# Interface mutations in an antibody Fv against a Thermococcus Lrp/AsnC family protein

The starting design was an antibody Fv modelled against a predicted transcription regulator of the Lrp/AsnC family from Thermococcus. All structures and outcomes described here were computed, and none was measured in an experiment.

Target sequence: MEAFLLLVTDARNDDCVLERVLGLPQVFEVHRLYGYYDILARVSVEDPEELSEIQRELLNTGRVLLIETLICAEGAS

Starting design: VH: QVQLQESGPGLVKPSQTLSLTCSFSGFSLSKILYGVGWIRQPSGKGLEWLAYIRGSGSTYYNPSLKSRLTISKDTSKNQVSLKITSVTAADTAVYFCARMDQKIFDYWGQGTLVTVSS VL: DIQMTQSTSSLSASVGDRVTITCRASQRVGINLAWYQQKPGKAVKLLIYYTDRLQSGVPSRFSGSGSGTDYTLTISSLQQEDFATYFCQQGLTGTVTFGQGTKLEIK

Predicted starting complex, target first:
């Protein structure tokens, strides 16, 4: 299943978080954003538990304040 | 419009240091998610990844070769360099540089042949 | 350490054939798999990224798929210009591994 993660980082332009996100095996696309969210990541996971593990790992960095998760509907390209 | 060009010595003697330069255009390593990587191919053999460097300055090396490799960048010159110490005949190959976009190599140079010979 | 295995080193086919090239990972790599084409005297070309995404400018006869640790590149109707060597590649967590390549020869 695919999802989008929208991250708010503690510091704007946090390169450490950006590289950490890109280093995750399930992440295949990362963008820096302007606006309320700082980072967009696209993820592909086998199940929701794998998605929860990614979220916990990113929050445990201490540099991510919030993660909004948008799960892709089936049949979306 | 993205182009990469390898330059190297052509011929290197055993035990010396091989130095390669990748000059590129159409993108900049000021964008931290871009990178440049080095891949080599011995004659009649497969592709072997050597190293890449990201726009952030983070470096990543093939673990089997890490002790012999150094990758560096000059962002203002649009150049990435690779050094391989203590070369042997096993280092004879075509050397490619390629742009890394996220986790993939989307544009490659034409390659440069380096021969290690007495 | 992730190994990428292309069990077929050489494959012969005729123009118009449907061709499938396989790649197996030693552990799960998810969607992080790319396919490259190398022709003699030409730059290496990205064909497929993220398992099944077609790179811009690549003909639609090329497609990719994957499930578990098994990945395939398919050419639906082989053309004369498709004889080449094909490599799979994974790029997990700072390291890159290529398959050994599958040489596609036209009969």
């Amino acid at each position: 299943m695919e999802a989008f993660l929208l991250l708010v980082t503690d510091a704007r332009n946090d390169d450490c978080v950006l590289e950490r996100v890109l280093g995750l095996p399930q992440v295949f696309e990362v963008h820096r954003l302007y606006g309320y969210y700082d980072i967009l990541a696209r993820v592909s996971v086998e199940d929701p538990e794998e998605l929860s593990e990614i979220q916990r790992e990113l929050l445990n960095t201490g540099r991510v304040l919030l993660i909004e998760t948008l799960i892709c509907a089936e049949g979306a390209s | 419009q993205v182009q990469l060009q390898e330059s190297g010595p052509g011929l290197v003697k055993p035990s010396q240091t091989l130095s390669l330069t990748c000059s590129f255009s159409g993108f900049s390593l000021s964008k931290i998610l871009y990178g440049v990587g080095w891949i080599r191919q011995p004659s009649g053999k497969g592709l072997e990844w050597l190293a890449y460097i990201r726009g952030s300055g983070s470096t990543y090396y093939n673990p089997s070769l890490k002790s012999r490799l150094t990758i560096s960048k000059d962002t203002s010159k649009n150049q990435v360099s690779l050094k391989i110490t203590s070369v042997t005949a096993a280092d004879t190959a075509v050397y490619f540089c390629a742009r890394m976009d996220q986790k993939i190599f989307d544009y490659w140079g034409q390659g440069t042949l380096v021969t290690v010979s007495s | 350490d992730i190994q990428m295995t292309q069990s077929t080193s050489s494959l012969s086919a005729s123009v118009g054939d449907r061709v499938t090239i396989t790649c197996r990972a030693s552990q799960r790599v998810g969607i992080n798999l790319a396919w490259y084409q190398q022709k003699p005297g030409k730059a290496v070309k990205l064909l497929i990224y993220y398992t099944d995404r077609l790179q811009s400018g690549v003909p639609s006869r090329f497609s990719g798929s994957g499930s578990g640790t098994d990945y395939t590149l398919t050419i639906s109707s082989l053309q004369q210009e498709d004889f080449a060597t094909y490599f799979c590649q994974q790029g997990l967590t700072g390291t890159v591994t290529f398959g050994q390549g599958t040489k596609l020869e036209i009969k």

Antibody residues carry the prefix H: (heavy chain) or L: (light chain), and target residues have none. Numbering is sequential along each chain.

The heavy chain lay against a target helix bearing Asp15, Leu18, Glu19 and Leu22, with CDR-H3 reaching the backbone of the following loop and strand. The light chain covered Pro25, Phe28 and Ser44 and formed salt bridges with Glu2 and Glu46. This design was the first lead, and each trial was built on and compared with the current lead.

## Trial 1: H:I32N

H:Ile32 in CDR-H1, which rested against Asp15 and Leu18, was replaced by asparagine. Predicted affinity was far lower, and the mutation was dropped. The variant could not be placed reliably on the target, but a polar amide was probably a poor partner for Leu18.

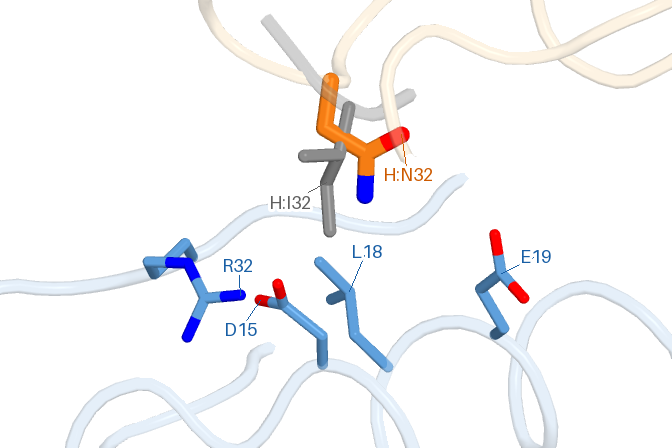
H:I32N overlaid on the lead's pose, with the old side chain gray, the new one orange, and target residues Asp15, Leu18 and Glu19 blue. Dashes in these pictures mark polar contacts in a single prediction; the text goes by what most predictions agree on, which may be fewer bonds.

## Trial 2: H:Q102G

Glycine replaced H:Gln102 in CDR-H3, which touched Val30 and hydrogen-bonded to its backbone. The variant scored far below the current lead. Its binding mode was uncertain; removing the side chain likely cost an anchor on the strand and may have loosened the CDR.

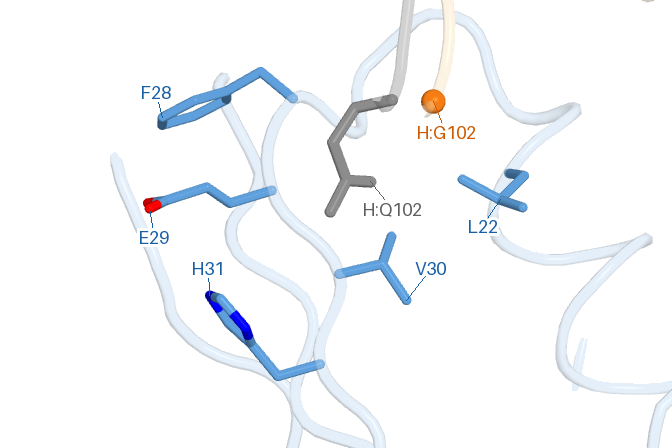
H:Q102G near Leu22, Glu29 and Val30.

## Trial 3: H:R54S

H:Arg54 in CDR-H2 lay against Leu22 and was mutated to serine. This was predicted to weaken binding greatly, and no dependable pose emerged. Arginine's long hydrocarbon stem can cover a leucine, which serine was presumably too short to do.

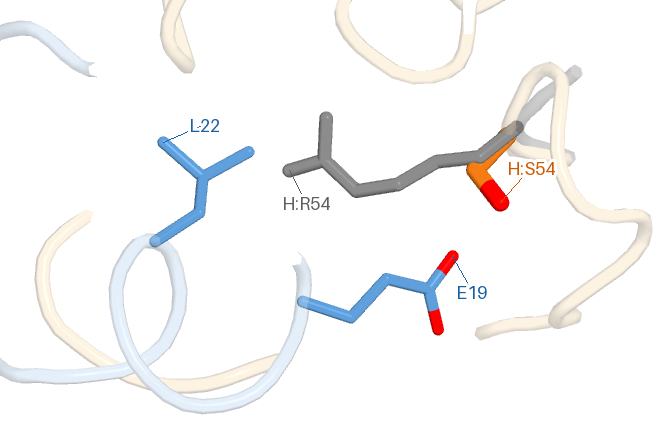
H:R54S overlaid on the lead's pose, beside Glu19 and Leu22.

## Trial 4: H:L33M

Methionine was substituted for H:Leu33, a CDR-H1 residue in contact with Leu18. The mutation was predicted to be deleterious. With the pose unresolved, one tentative reading was that branched leucine fitted the helix better than a more flexible hydrophobic chain.

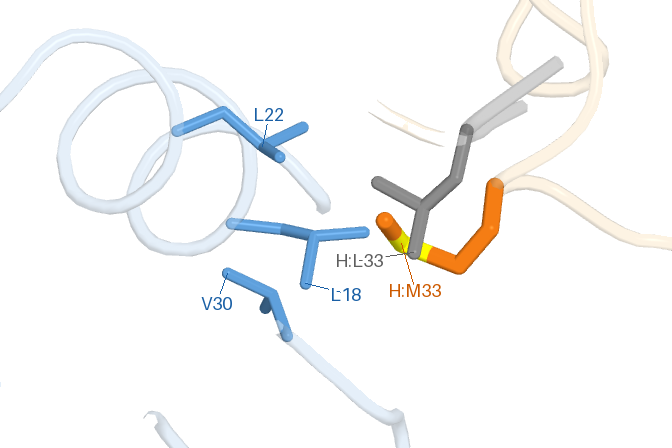
H:L33M with Leu18, Leu22 and Val30.

## Trial 5: H:S58G and L:Y50M

H:Ser58 in CDR-H2, hydrogen-bonded to Glu19, became glycine. L:Tyr50 in CDR-L2, which lay against Phe28 and hydrogen-bonded to its backbone, became methionine. The pair scored below the current lead and gave no trustworthy pose. Each mutation removed a hydroxyl, so lost hydrogen bonding was a plausible cause, but their effects could not be separated.

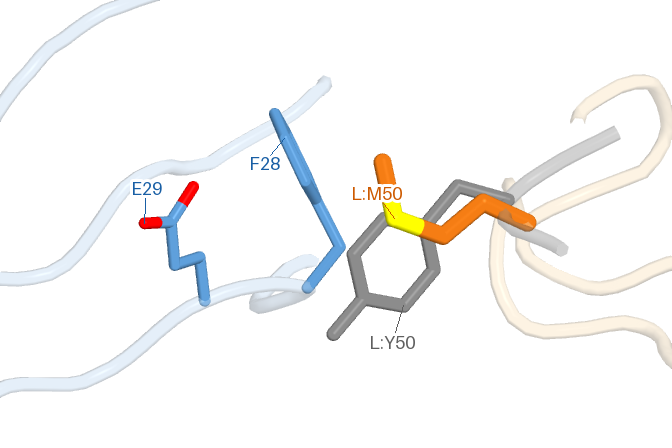
L:Y50M beside Phe28 and Glu29.

## Trial 6: H:L33G

H:Leu33, the contact with Leu18, was next changed to glycine. Predicted affinity fell sharply, and the Fv's placement was uncertain. Together with the milder loss for methionine, this suggested that the position needed hydrophobic bulk first and a suitable shape second.

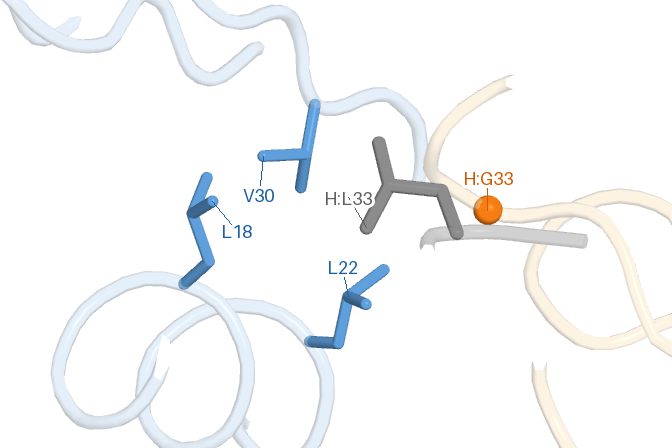
H:L33G with Leu18, Leu22 and Val30.

## Trial 7: H:I32T

Threonine took the place of H:Ile32, which touched Asp15 and Leu18. The change was predicted to weaken binding, leaving the starting design as the current lead. No reliable pose was obtained. Threonine shares isoleucine's β-branching but is smaller and more polar, which may explain a loss less severe than with asparagine.

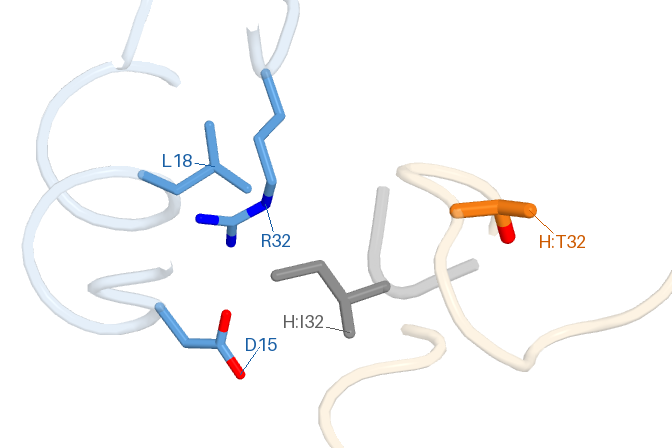
H:I32T overlaid on the lead's pose, near Asp15, Leu18 and Arg32.

## Trial 8: L:L92Y

L:Leu92 in CDR-L3, which sat against Pro25, was mutated to tyrosine. Predicted affinity was higher, and the variant became the current lead. L:Tyr92 kept the Pro25 contact, while H:Leu33 gained contact with Leu22 and L:Arg28 formed a salt bridge with Glu50. Aromatic rings often pack well on proline, which may have helped alongside these indirect gains.

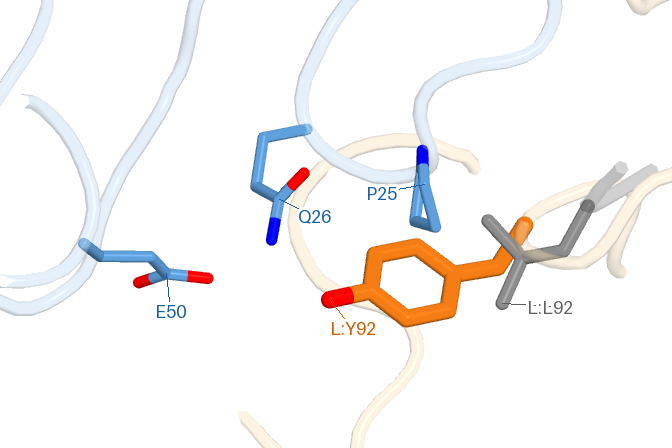
L:L92Y near Pro25, Gln26 and Glu50.

## Trial 9: H:Q102G

Glycine was tried again at H:Gln102, which now touched Leu22 and Glu29 while bonding to the Val30 backbone. The variant scored below the current lead. H:Gly102 only grazed Leu22, and neighboring H:Lys103 lost its hydrogen bond to the Leu22 backbone. Glutamine thus appeared both to hold the strand and to help position its neighbor.

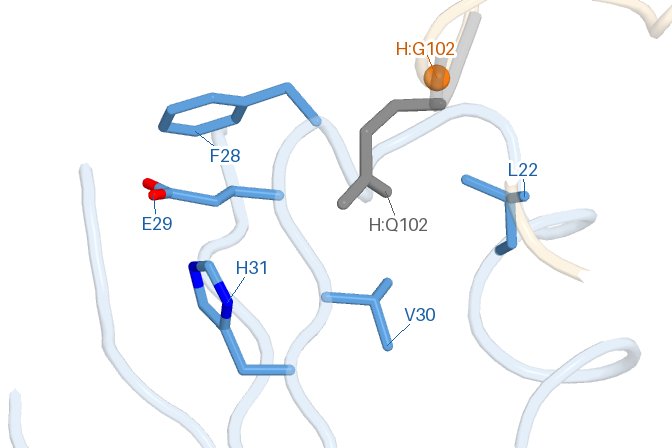
H:Q102G with Leu22, Phe28, Glu29 and Val30.

## Trial 10: L:Y92Q

L:Tyr92, resting on Pro25, was exchanged for glutamine. This was predicted to be deleterious, so tyrosine stayed. Glutamine still reached Pro25, and the contacts alone did not explain the loss. A broad ring may have covered proline better than either glutamine or leucine.

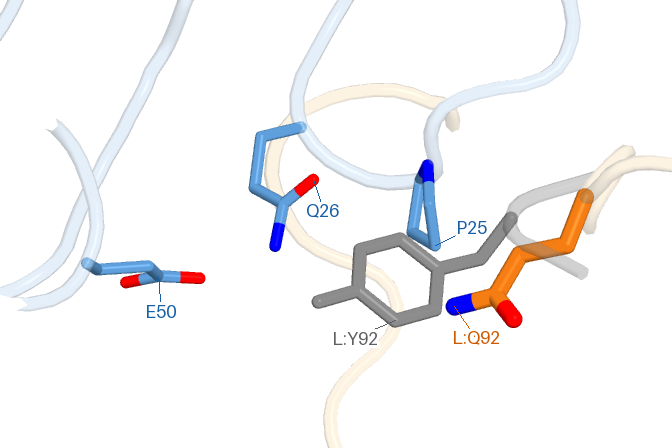
L:Y92Q near Pro25, Gln26 and Glu50.

## Trial 11: L:Y50N

Asparagine replaced L:Tyr50, which contacted Phe28 and hydrogen-bonded to its backbone. The mutation was predicted to strengthen binding and was carried forward. L:Asn50 preserved both interactions, while H:Gln102 lost contact with Glu29, so the contacts offered no clear reason for the gain. A compact polar group may have reached the backbone with less crowding.

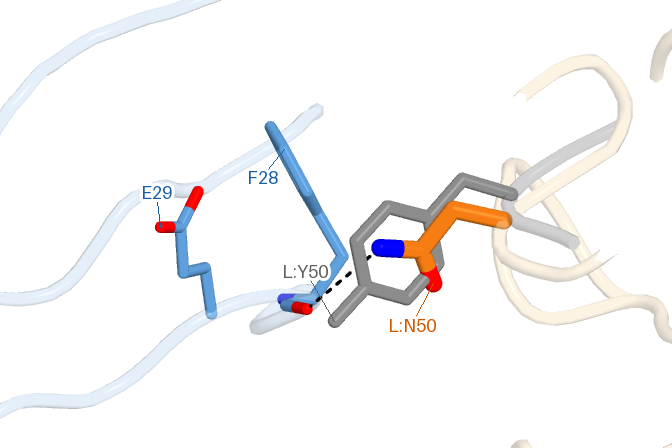
L:Y50N beside Phe28 and Glu29.

## Trial 12: H:R54K and L:N32Y

H:Arg54, against Leu22, became lysine, and L:Asn32 in CDR-L1, hydrogen-bonded to the Pro25 backbone, became tyrosine. Predicted affinity was much lower, and neither mutation was kept. The complex could not be modelled with confidence. Tyrosine may have crowded the target loop, or lysine may have covered Leu22 poorly; neither effect was isolated.

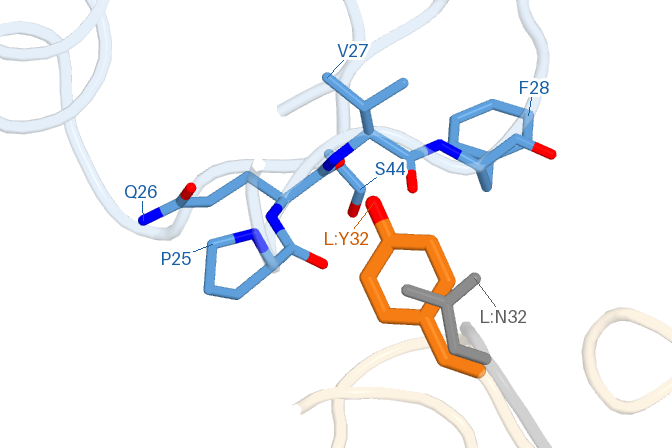
L:N32Y overlaid on the lead's pose, near Pro25, Val27 and Phe28.

## Trial 13: H:Q102M

H:Gln102, hydrogen-bonded to the Val30 backbone, was mutated to methionine. The variant scored below the current lead. Methionine lay against Glu29 and Val30, and H:Leu33 also reached Val30, but the hydrogen bond was gone. Added packing apparently did not compensate for it.

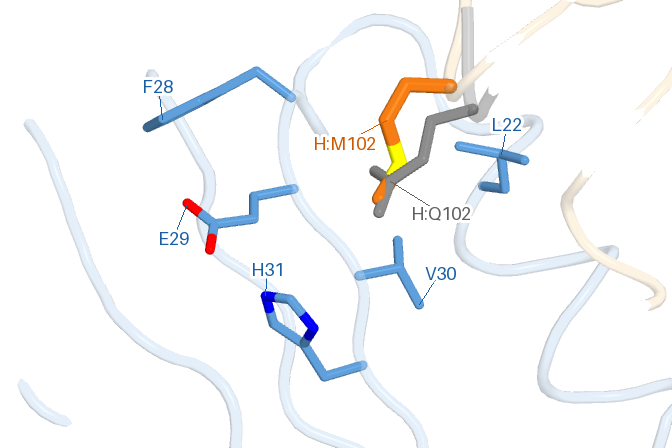
H:Q102M near Glu29, Val30 and His31.

## Trial 14: L:I31K and L:N32S

In CDR-L1, lysine replaced L:Ile31, which touched Glu2, Phe28 and Ser44, and serine replaced L:Asn32, which bonded to the Pro25 backbone. The pair was predicted to be beneficial and joined the current lead. L:Lys31 retained isoleucine's contacts and added a salt bridge with Glu2. L:Ser32 lacked the hydrogen bond and only brushed Pro25, Val27 and Phe28, while H:Gln102 regained contact with Leu22. The new charge pair was a plausible contributor, although neither mutation was tested alone.

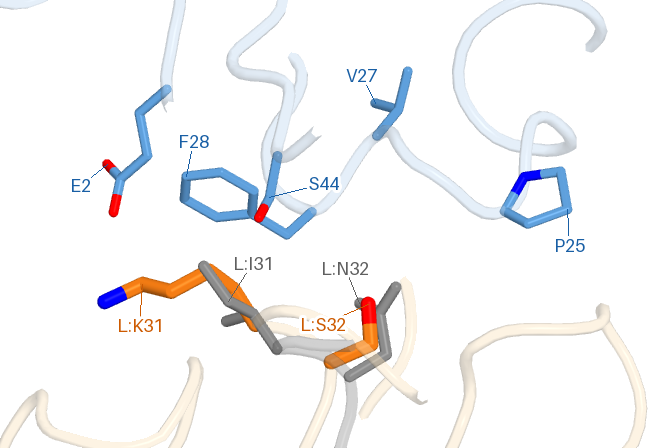
L:I31K and L:N32S with Glu2, Pro25, Phe28 and Ser44.

## Trial 15: H:Q102Y

Tyrosine was substituted for H:Gln102, which contacted Leu22 and Val30 and bonded to the Val30 backbone. Predicted affinity was lower, so glutamine was retained. Tyrosine touched Leu22, Val27, Phe28 and Val30 and bonded instead to the backbone of Leu22 and Val27. H:Lys103 gained a hydrogen bond to the Pro25 backbone but lost its bond and packing with Leu22, and H:Leu33 lost Leu18. The large ring seemed to make its contacts at its neighbors' expense.

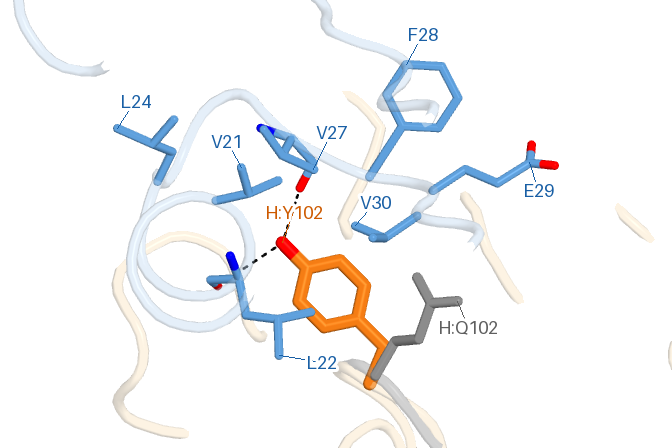
H:Q102Y among Leu22, Val27, Phe28 and Val30.

## The design with L:I31K, L:N32S, L:Y50N and L:L92Y

The best design was that of trial 14, which combined these light-chain mutations with an unchanged heavy chain. It scored far above the starting design, and its interface was predicted with confidence.

Final design: VH: QVQLQESGPGLVKPSQTLSLTCSFSGFSLSKILYGVGWIRQPSGKGLEWLAYIRGSGSTYYNPSLKSRLTISKDTSKNQVSLKITSVTAADTAVYFCARMDQKIFDYWGQGTLVTVSS VL: DIQMTQSTSSLSASVGDRVTITCRASQRVGKSLAWYQQKPGKAVKLLIYNTDRLQSGVPSRFSGSGSGTDYTLTISSLQQEDFATYFCQQGYTGTVTFGQGTKLEIK

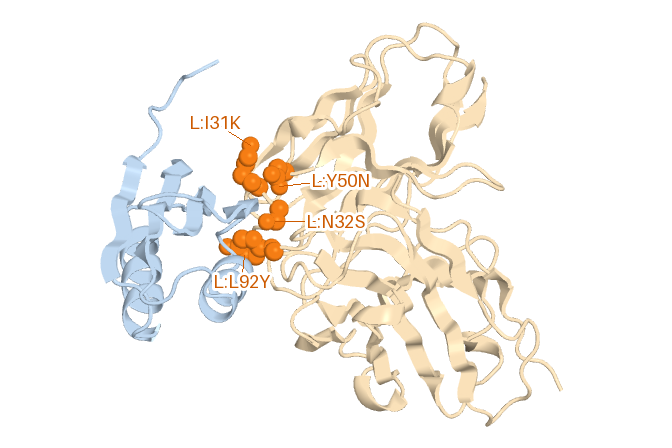
The final complex, with the target pale blue, the binder pale orange, and side chains that differ from the start as orange spheres.

## What the predictions favored

At the target helix, the predictions favored branched hydrophobic residues, H:Ile32 and H:Leu33, against Leu18, and the long H:Arg54 over Leu22. The hydroxyl-bearing H:Ser56 and H:Ser58 bonded to Glu19. In CDR-H3, H:Gln102 held the Val30 backbone and outscored every replacement tried. H:Lys103, never varied, bonded to the backbone of Leu22, Leu24 and Val27.

On the light chain, the favored arrangement placed an aromatic L:Tyr92 on Pro25 and a compact, polar L:Asn50 on Phe28, although the latter's hydrogen bond was absent from the final model. Positive side chains met the surrounding glutamates: L:Arg28 at Glu46 and Glu50, and L:Lys31, accompanied by the small L:Ser32, at Glu2.

The predictions disfavored shortening H:Arg54, making H:Ile32 polar, and removing or reshaping the H:Leu33 side chain, as well as the pairs H:S58G with L:Y50M and H:R54K with L:N32Y. They also argued against trading the Val30 backbone hydrogen bond for more packing.